# A nanobody against a Bacillus phage minor head protein

The target is a minor head protein from a Bacillus phage.

Target sequence: EVHRVQVPARMESAEKASKHANLEKVWNSTLDLKTRAGHRKLDGKTAKNGLFVSIYGGVGPAPGHMNNAKDDINCRCTISFKVNGKMPDTRRARKGGSGAGEVIPYQTYEEWYKTIENK

Starting nanobody, numbered sequentially along the chain: QVQLVETGGGLVQPGGSLRLSCAASGFTISNYWNGWARQVPGKGLEWVSYIDPGGNLYYQDSVKGRFTISRDNAKSTVYLQMNSLKPEDTAVYYCATFRETDPGVLDLHSWGQGTQVTVSS

In silico complex, binder last:
């Protein structure tokens, strides 16, 4: 029963919205060079009523809520949502990995990193 | 028919121990992630401990060293041994199973009705 798994307030709001749309939560890593390698690998991963598992051994419903210090201390990752199977059109990234914030077309950490790695 | 039934909850003093059992039927538990989540009064649901199909064990930081998860595939049963219990462990404990649908992603397969654990003097 997917509706019986309750999560932090942000995810509660998403469950209310799901009465009117099909929502899937997506791990949303910070697009900069400080993001942990294991969280970079989770970027773009989608869970409807489930959990993420990190290579650091954390298991949890969202970034910052892995109940594992290696995952949660100073974590700046967030949750994004697919609505009816579609990702958001844009996301924020640090220009060149460490510069000012900018809005870019949606892409995963891995895809974004390739665009800055070739400089 | 898929079913998970939790037993073993109760009232215990701080420092005490309890052993929760989760009897599964209708599926092969060793093909899934099996484990425990808890609903703490006034807070949301949080994961506690899981065991994956390969037998790897996962514990949230607040229970490491105090709780031990185990699985008996022949009896289709998952256990949570809870030692050194604290008032903060007071919650309804749910047995849950998940299928790993993508590396690092677990989708909910089933969960039980829960068993109350109360740690109070």
């Amino acid at each position: 029963e997917v509706h019986r798994v309750q999560v932090p307030a942000r995810m509660e709001s998403a469950e209310k919205a799901s009465k009117h749309a099909n929502l899937e939560k997506v791990w949303n890593s910070t697009l900069d060079l400080k993001t942990r390698a294991g969280h970079r690998k989770l970027d773009g991963k989608t869970a409807k009523n489930g959990l993420f598992v990190s290579i650091y051994g954390g298991v949890g419903p969202a970034p910052g809520h892995m109940n594992n210090a290696k995952d949660d201390i100073n974590c700046r990752c967030t949750i994004s949502f697919k609505v009816n199977g579609k990702m958001p059109d844009t996301r924020r990234a640090r220009k060149g990995g460490s510069g000012a914030g900018e809005v870019i077309p949606y892409q995963t950490y891995e895809e974004w990193y390739k665009t800055i790695e070739n400089k | 028919q898929v079913q998970l039934v939790e037993t073993g909850g109760g009232l215990v003093q701080p420092g005490g121990s309890l052993r929760l059992s989760c009897a599964a039927s209708g599926f092969t538990i060793s093909n899934y992630w099996n484990g425990w989540a808890r609903q703490v009064p006034g807070k949301g649901l949080e994961w506690v401990s899981y065991i994956d199909p390969g037998g790897n064990l996962y514990y949230q930081d607040s229970v490491k060293g105090r709780f031990t998860i185990s699985r008996d595939n022949a009896k289709s049963t998952v256990y949570l041994q809870m030692n050194s219990l604290k008032p903060e462990d007071t919650a309804v404990y749910y047995c849950a199973t998940f299928r790993e649908t993508d590396p690092g992603v677990l989708d909910l397969h089933s969960w039980g009705q829960g068993t109350q654990v109360t740690v109070s003097s």

All structures and effects described here are predictions from a model, and none has been checked by experiment.

## CDR3 and CDR2 at the target's strands

Step 1 makes two swaps in the binder's CDR3, glycine 104 to proline and valine 105 to isoleucine. Gly104 forms a backbone hydrogen bond with the target's Val53, and Val105 rests against its Lys45, Ala47 and Phe52. There is reason to expect that the pair makes binding much weaker, so the starting design remains the baseline. The variant has no reliable pose. Proline lacks an amide hydrogen and restricts the backbone, while isoleucine needs more room than valine; either could be responsible.

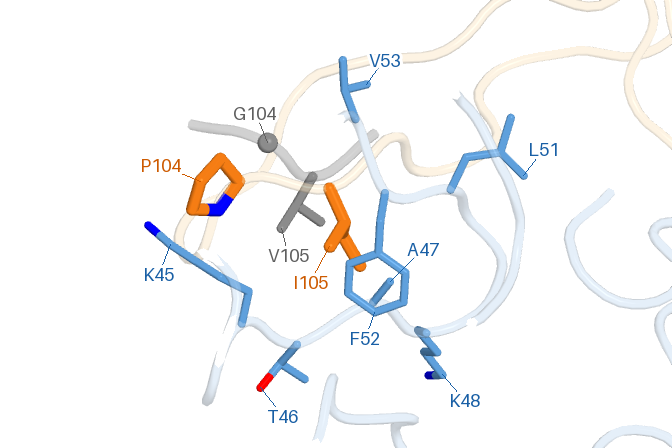
Proline 104 and isoleucine 105 are overlaid on the baseline pose near the target's Lys45, Ala47, Phe52 and Val53, with old side chains gray, new ones orange and target residues blue. Dashes in these pictures mark polar contacts in a single prediction; some don't hold up in repeat predictions, and the text doesn't count them.

Step 2 changes tyrosine 50 to phenylalanine in CDR2, where the ring lies against the target's Leu51 and Val59. Set against the baseline, the variant is predicted to bind better, and it becomes the new baseline. Phe50 keeps both partners, and the pose shifts. A ring without a hydroxyl plausibly suits these nonpolar neighbors, although the contacts alone do not explain the gain.

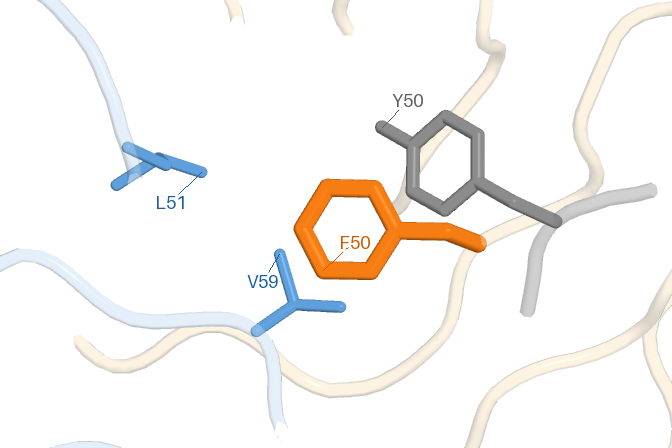
The swap of tyrosine 50 to phenylalanine is shown with the target's Leu51 and Val59.

## Around the target's Val53, Leu51 and Ala47

Step 3 combines tryptophan 33 to glutamine, in CDR1, with valine 105 to tyrosine. Trp33 covers the target's Val53, and Val105 now touches its Lys45 and Ala47. The double change sharply decreases the binder's predicted affinity. No dependable placement emerges. One swap removes a broad nonpolar surface and the other adds bulk, and their effects cannot be separated.

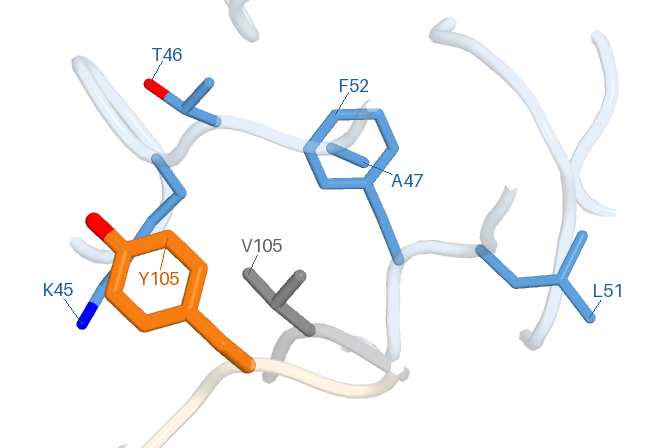
Valine 105 to tyrosine is superimposed on the baseline pose beside the target's Lys45, Ala47 and Phe52.

Step 4 changes phenylalanine 98 to serine and glycine 104 to valine, both in CDR3. Phe98 leans on the target's Leu51, while Gly104 bonds to the backbone of its Val53. With these swaps, the complex is predicted to form far less readily. The model cannot settle on a pose. Serine may leave Leu51 uncovered, and a branched valine may crowd the backbone pairing, but neither is examined alone.

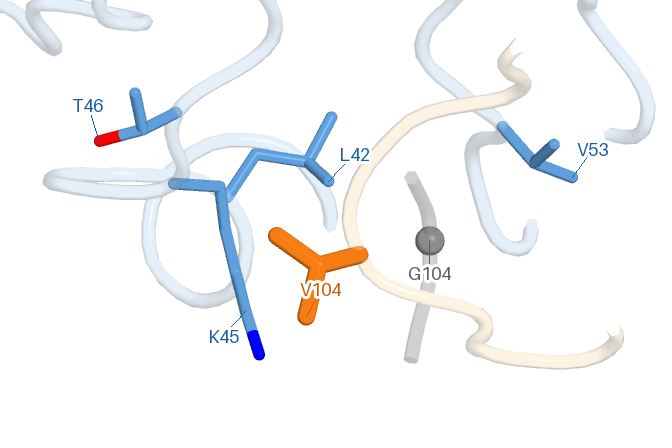
Glycine 104 to valine is overlaid on the baseline pose near the target's Leu42, Lys45 and Val53.

Step 5 returns phenylalanine 50 to tyrosine and changes valine 105 to tyrosine. The old residues touch the target's Leu51 and Val59, and its Lys45 and Ala47, respectively. Binding is expected to be much weaker. The binder's position is again uncertain. Because the starting design docks with Tyr50, suspicion falls mainly on the large ring at 105, though the reversal may contribute.

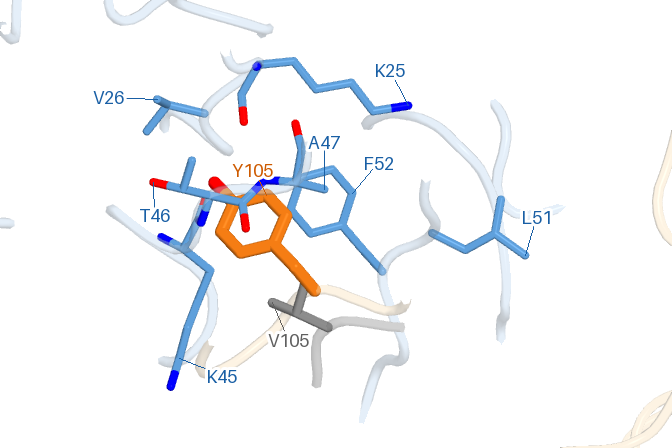
Tyrosine replaces valine 105 in an overlay on the baseline pose, with the target's Lys45, Thr46, Ala47 and Phe52 drawn.

Step 6 makes a single swap, tryptophan 33 to arginine, at the binder's contact with the target's Val53. Compared with the baseline, this variant's modelled binding is far inferior. It yields no trustworthy complex. A flexible, charged side chain is probably a poor substitute for a flat indole ring over a valine.

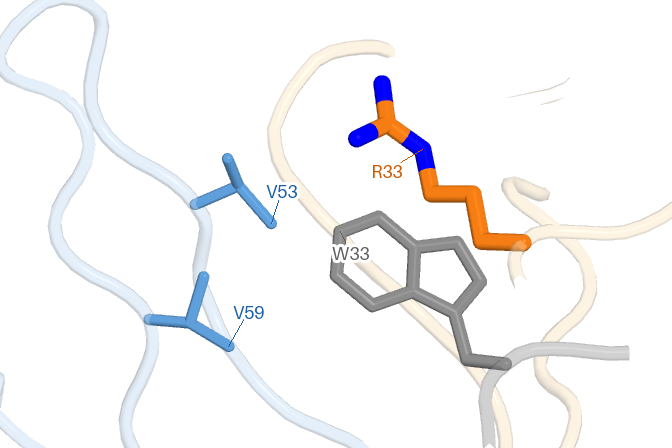
Tryptophan 33 to arginine is shown beside the target's Val53 and Val59.

Step 7 pairs tryptophan 33 to isoleucine with proline 103 to tryptophan. Trp33 sits on the target's Val53, and the backbone of Pro103, in CDR3, hydrogen-bonds to its Lys45. Together the changes greatly decrease the computed affinity. The pose is unresolved. Isoleucine is nonpolar but offers less surface than tryptophan, and losing the proline may loosen the loop; either explanation remains open.

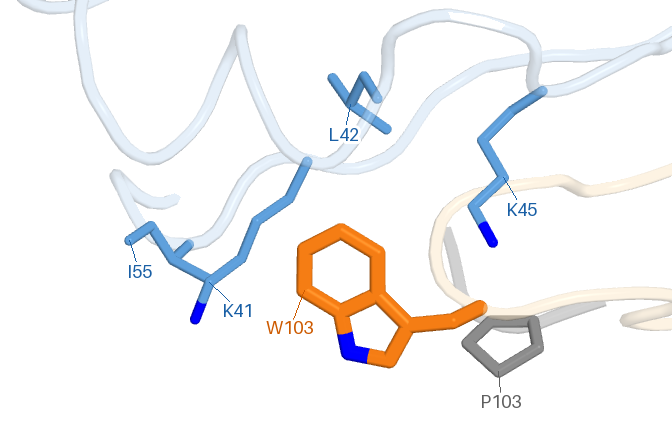
Proline 103 to tryptophan is shown near the target's Lys41, Leu42, Lys45 and Ile55.

Step 8 changes only valine 105 to asparagine, replacing the side chain that meets the target's Lys45 and Ala47. Upon this swap, the modelled complex forms much less readily. No convincing arrangement is found. Asparagine is close to valine in size, which suggests that the site needs nonpolar character or valine's branched shape. The target's alanine and the hydrocarbon stem of its lysine would offer an amide little.

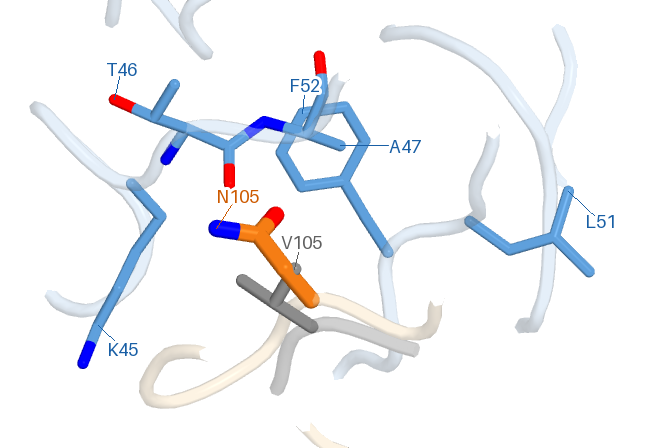
Valine 105 to asparagine is laid over the baseline pose beside the target's Lys45, Thr46 and Ala47.

Step 9 makes two CDR3 swaps, valine 105 to glutamate and leucine 108 to tyrosine. Val105 contacts the target's Lys45 and Ala47, and Leu108 pairs backbone to backbone with its Asn49. There is reason to expect far weaker binding. The model places this variant without confidence. Glutamate might seem a match for Lys45, but it puts charge where valine makes a nonpolar contact. The bulkier Tyr108 could also be at fault.

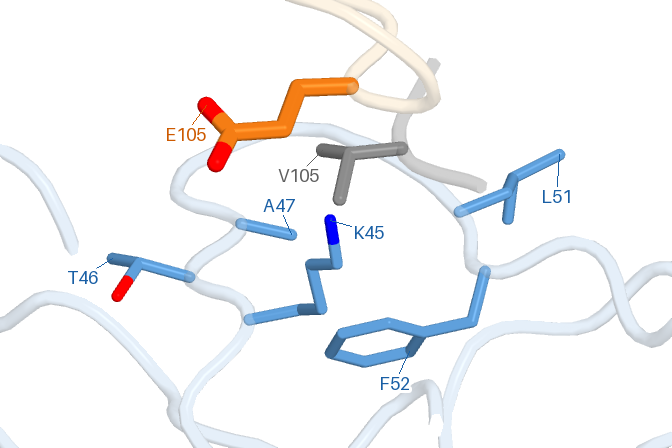
Valine 105 to glutamate is overlaid on the baseline pose with the target's Lys45, Ala47 and Leu51.

## The target's turn from Ala47 to Gly50

Step 10 changes aspartate 107 to glutamate in CDR3. Asp107 only grazes the target's Asn49 and Gly50. Set against the baseline, the variant shows superior predicted binding, and the swap is carried forward alongside Phe50. Glu107 lies against the target's Ala47 and Lys48 and hydrogen-bonds to the backbone of Lys48 and Asn49. The charge is unchanged, so the gain likely comes from reach: one extra methylene brings the carboxylate to the turn's backbone.

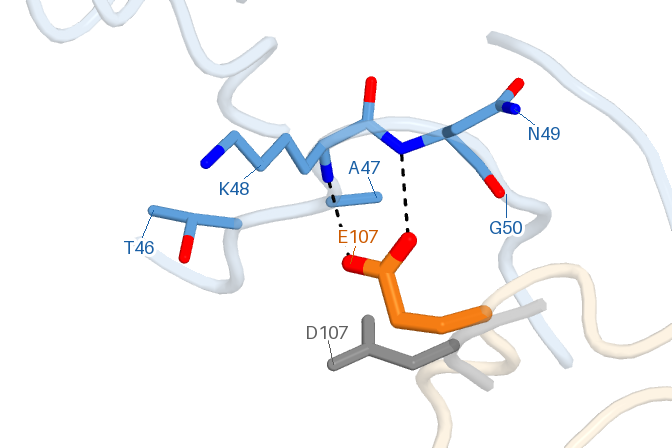
Aspartate 107 to glutamate is shown against the target's Ala47, Lys48, Asn49 and Gly50.

Step 11 combines phenylalanine 98 to tyrosine with valine 105 to glutamine. Phe98 touches the target's Leu51, and Val105 its Lys45 and Ala47. Within the binder, these changes are predicted to decrease affinity steeply. Tyr98 retains Leu51, but Gln105 trades valine's partners for contact and a backbone hydrogen bond with the target's Thr46. The binder's Leu106 gains contact with Leu51, while its Glu107 loses Ala47 and both hydrogen bonds to the turn. Glutamine may be displacing the loop, though a role for the tyrosine cannot be excluded.

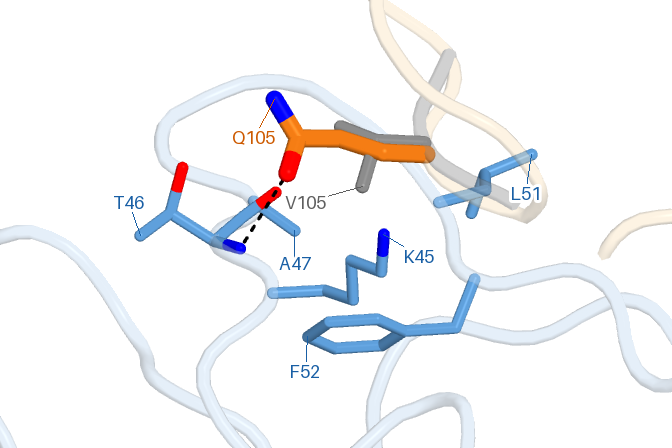
Valine 105 to glutamine is shown with the target's Lys45, Thr46 and Ala47.

Step 12 changes glutamate 107 to histidine. Glu107 touches the target's Ala47 and Lys48 and bonds to the backbone of Lys48 and Asn49. After the swap, the complex is expected to form less readily, and glutamate stays. His107 contacts Ala47 and Gly50 and keeps only the bond to Lys48. The binder's neighboring Leu108 also loses its packing and backbone bond with Asn49. A rigid ring apparently cannot engage the turn as fully as a carboxylate on a long, flexible arm.

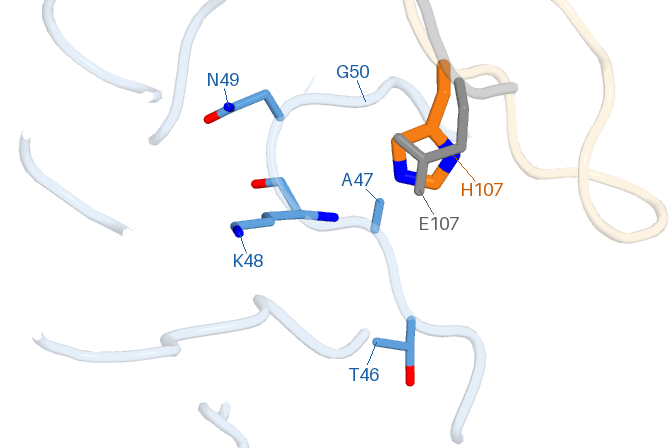
Glutamate 107 to histidine is shown beside the target's residues Thr46 through Gly50.

## Along the target's Leu51–Val53 strand and its neighbors

Step 13 changes tyrosine 59 to glutamate in CDR2 and glycine 104 to serine in CDR3. The binder's Tyr59 has no consistent partner on the target, whereas Gly104 pairs with the backbone of the target's Val53. There is reason to expect that the two swaps make binding stronger, and both enter the baseline.

Ser104 preserves the pairing and adds a side-chain hydrogen bond to the Val53 backbone, while Glu59 makes no lasting contact. In the binder's framework, Leu45 gains the target's Val7, Glu46 bonds to its Asn67, and Gln60 bonds to the backbone of its Val59. A small hydroxyl reinforcing the pairing is an attractive explanation, but Glu59 could act indirectly, so the credit belongs to the pair.

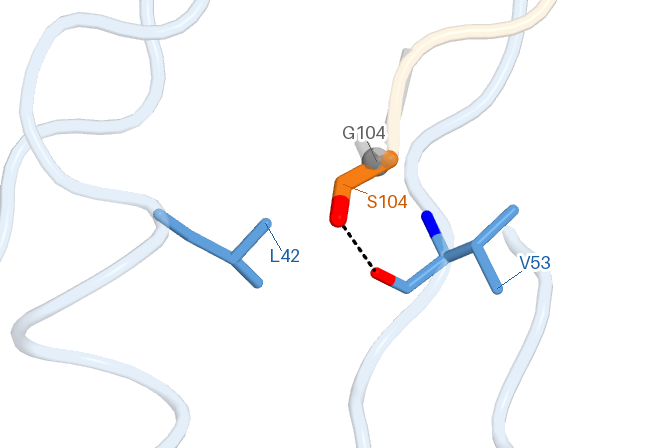
Glycine 104 to serine is shown near the target's Leu42 and Val53.

Step 14 changes phenylalanine 98 to glutamate, replacing the ring that rests on the target's Leu51. Against the baseline, the variant's computed binding is greatly inferior. Glu98 has no stable contact, and the pose moves. The binder's Trp47, Tyr58 and Ser104 pick up the target's Val59, Val53 and Lys45, respectively. However, its Leu45 leaves the target's Val7, and its Glu46 and Trp47 lose hydrogen bonds to Asn67. A carboxylate cannot cover a leucine as a ring does, and losing that support seems to unseat the framework too.

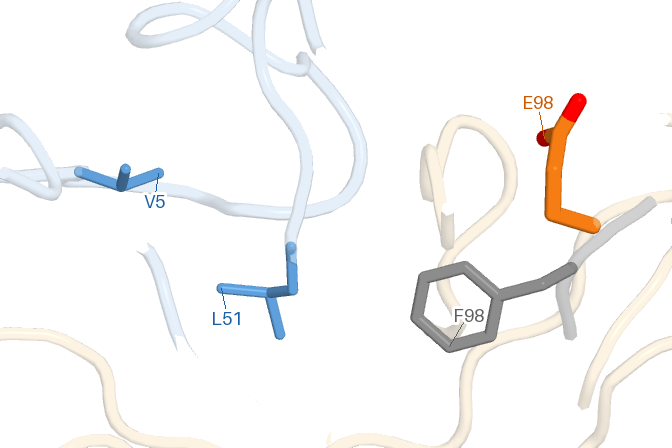
Phenylalanine 98 to glutamate is shown with the target's Val5 and Leu51.

Step 15 changes valine 105 to serine, at the contact with the target's Lys45 and Ala47. The change markedly decreases the binder's predicted affinity. Ser105 bonds to the backbone of the target's Thr46, and the binder's Leu106 gains Leu51. Meanwhile the target's Lys45 loses its salt bridge with the binder's Asp102 and its hydrogen bond with Pro103, and the binder's Leu45 loses the target's Val7. As with glutamine, a new polar bond does not appear to repay the lost packing, which may hold the surrounding loop in place.

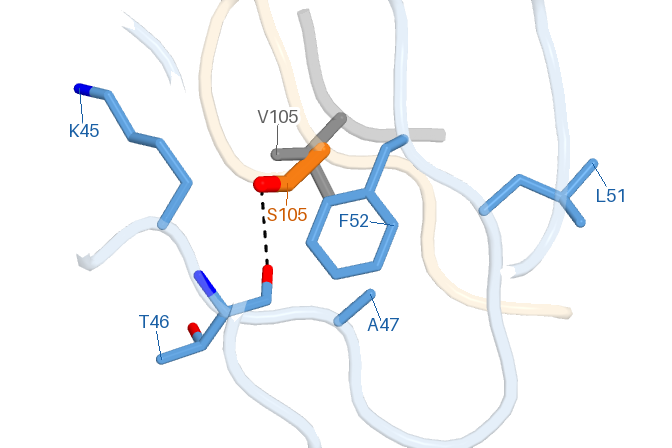
Valine 105 to serine is shown beside the target's Lys45, Thr46 and Ala47.

Step 16 changes leucine 108 to isoleucine. Leu108 touches the target's Val5 and Asn49 and shares a backbone bond with Asn49. Upon this swap, the complex is predicted to form about as readily, and the baseline keeps leucine. Ile108 reproduces all these contacts, although the binder's Gln60 loses its bond to the target's Val59. The site seems to accept either branching pattern.

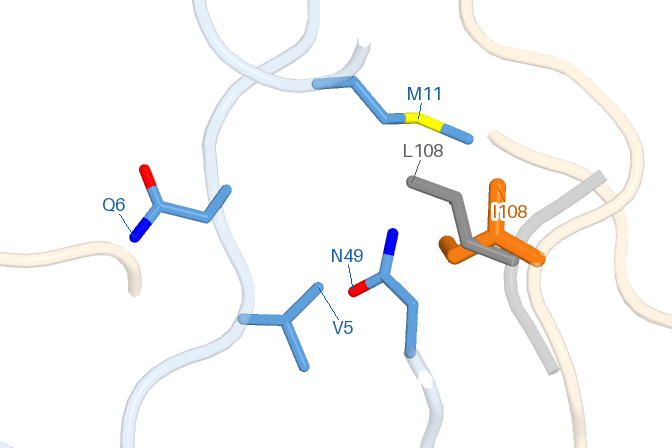
Leucine 108 to isoleucine is shown with the target's Val5, Gln6, Met11 and Asn49.

## The interface as a whole

The best design is the baseline from step 13, carrying Phe50, Glu59, Ser104 and Glu107. It is predicted to bind far better than the starting nanobody, and its interface is modelled with confidence.

Final sequence: QVQLVETGGGLVQPGGSLRLSCAASGFTISNYWNGWARQVPGKGLEWVSFIDPGGNLYEQDSVKGRFTISRDNAKSTVYLQMNSLKPEDTAVYYCATFRETDPSVLELHSWGQGTQVTVSS

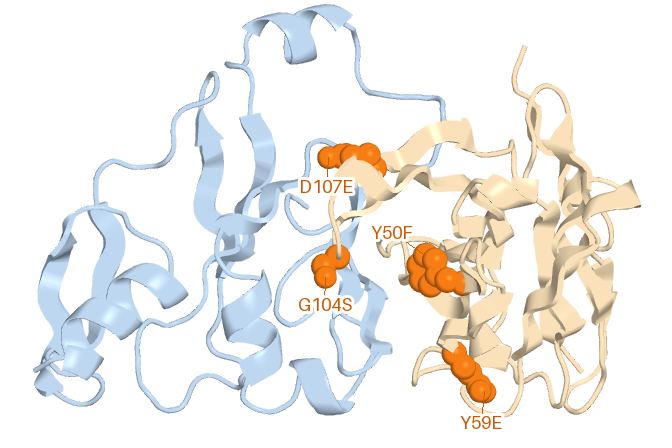
The whole final complex shows the target in pale blue, the binder in pale orange and the side chains that differ from the start as orange spheres.

The predictions favor a CDR3 whose backbone pairs with the target's Val53, Leu51 and Asn49 through binder positions 104, 106 and 108. Around it they favor aromatic cover for nonpolar target residues: Trp33 on Val53, Phe98 on Leu51, and Phe50 on Leu51 and Val59. The binder's framework completes the interface, with Leu45, Trp47, Tyr94 and Trp111 along the target's Val5–Ala9 segment, and Glu46 and residues 60–62 around its Asn67, though these positions are never varied.

Within CDR3, the predictions favor valine at 105, beside the Asp102 salt bridge to the target's Lys45. Position 107 is best served by glutamate, ahead of aspartate or histidine. Serine suits 104, at least together with Glu59, and 108 takes leucine or isoleucine. The modelled results argue against charge at 33 or 98 and against polar side chains at 105, even those that add a hydrogen bond. Larger residues at 105, and proline or valine at 104, also look unfavorable, although that evidence comes only from paired swaps.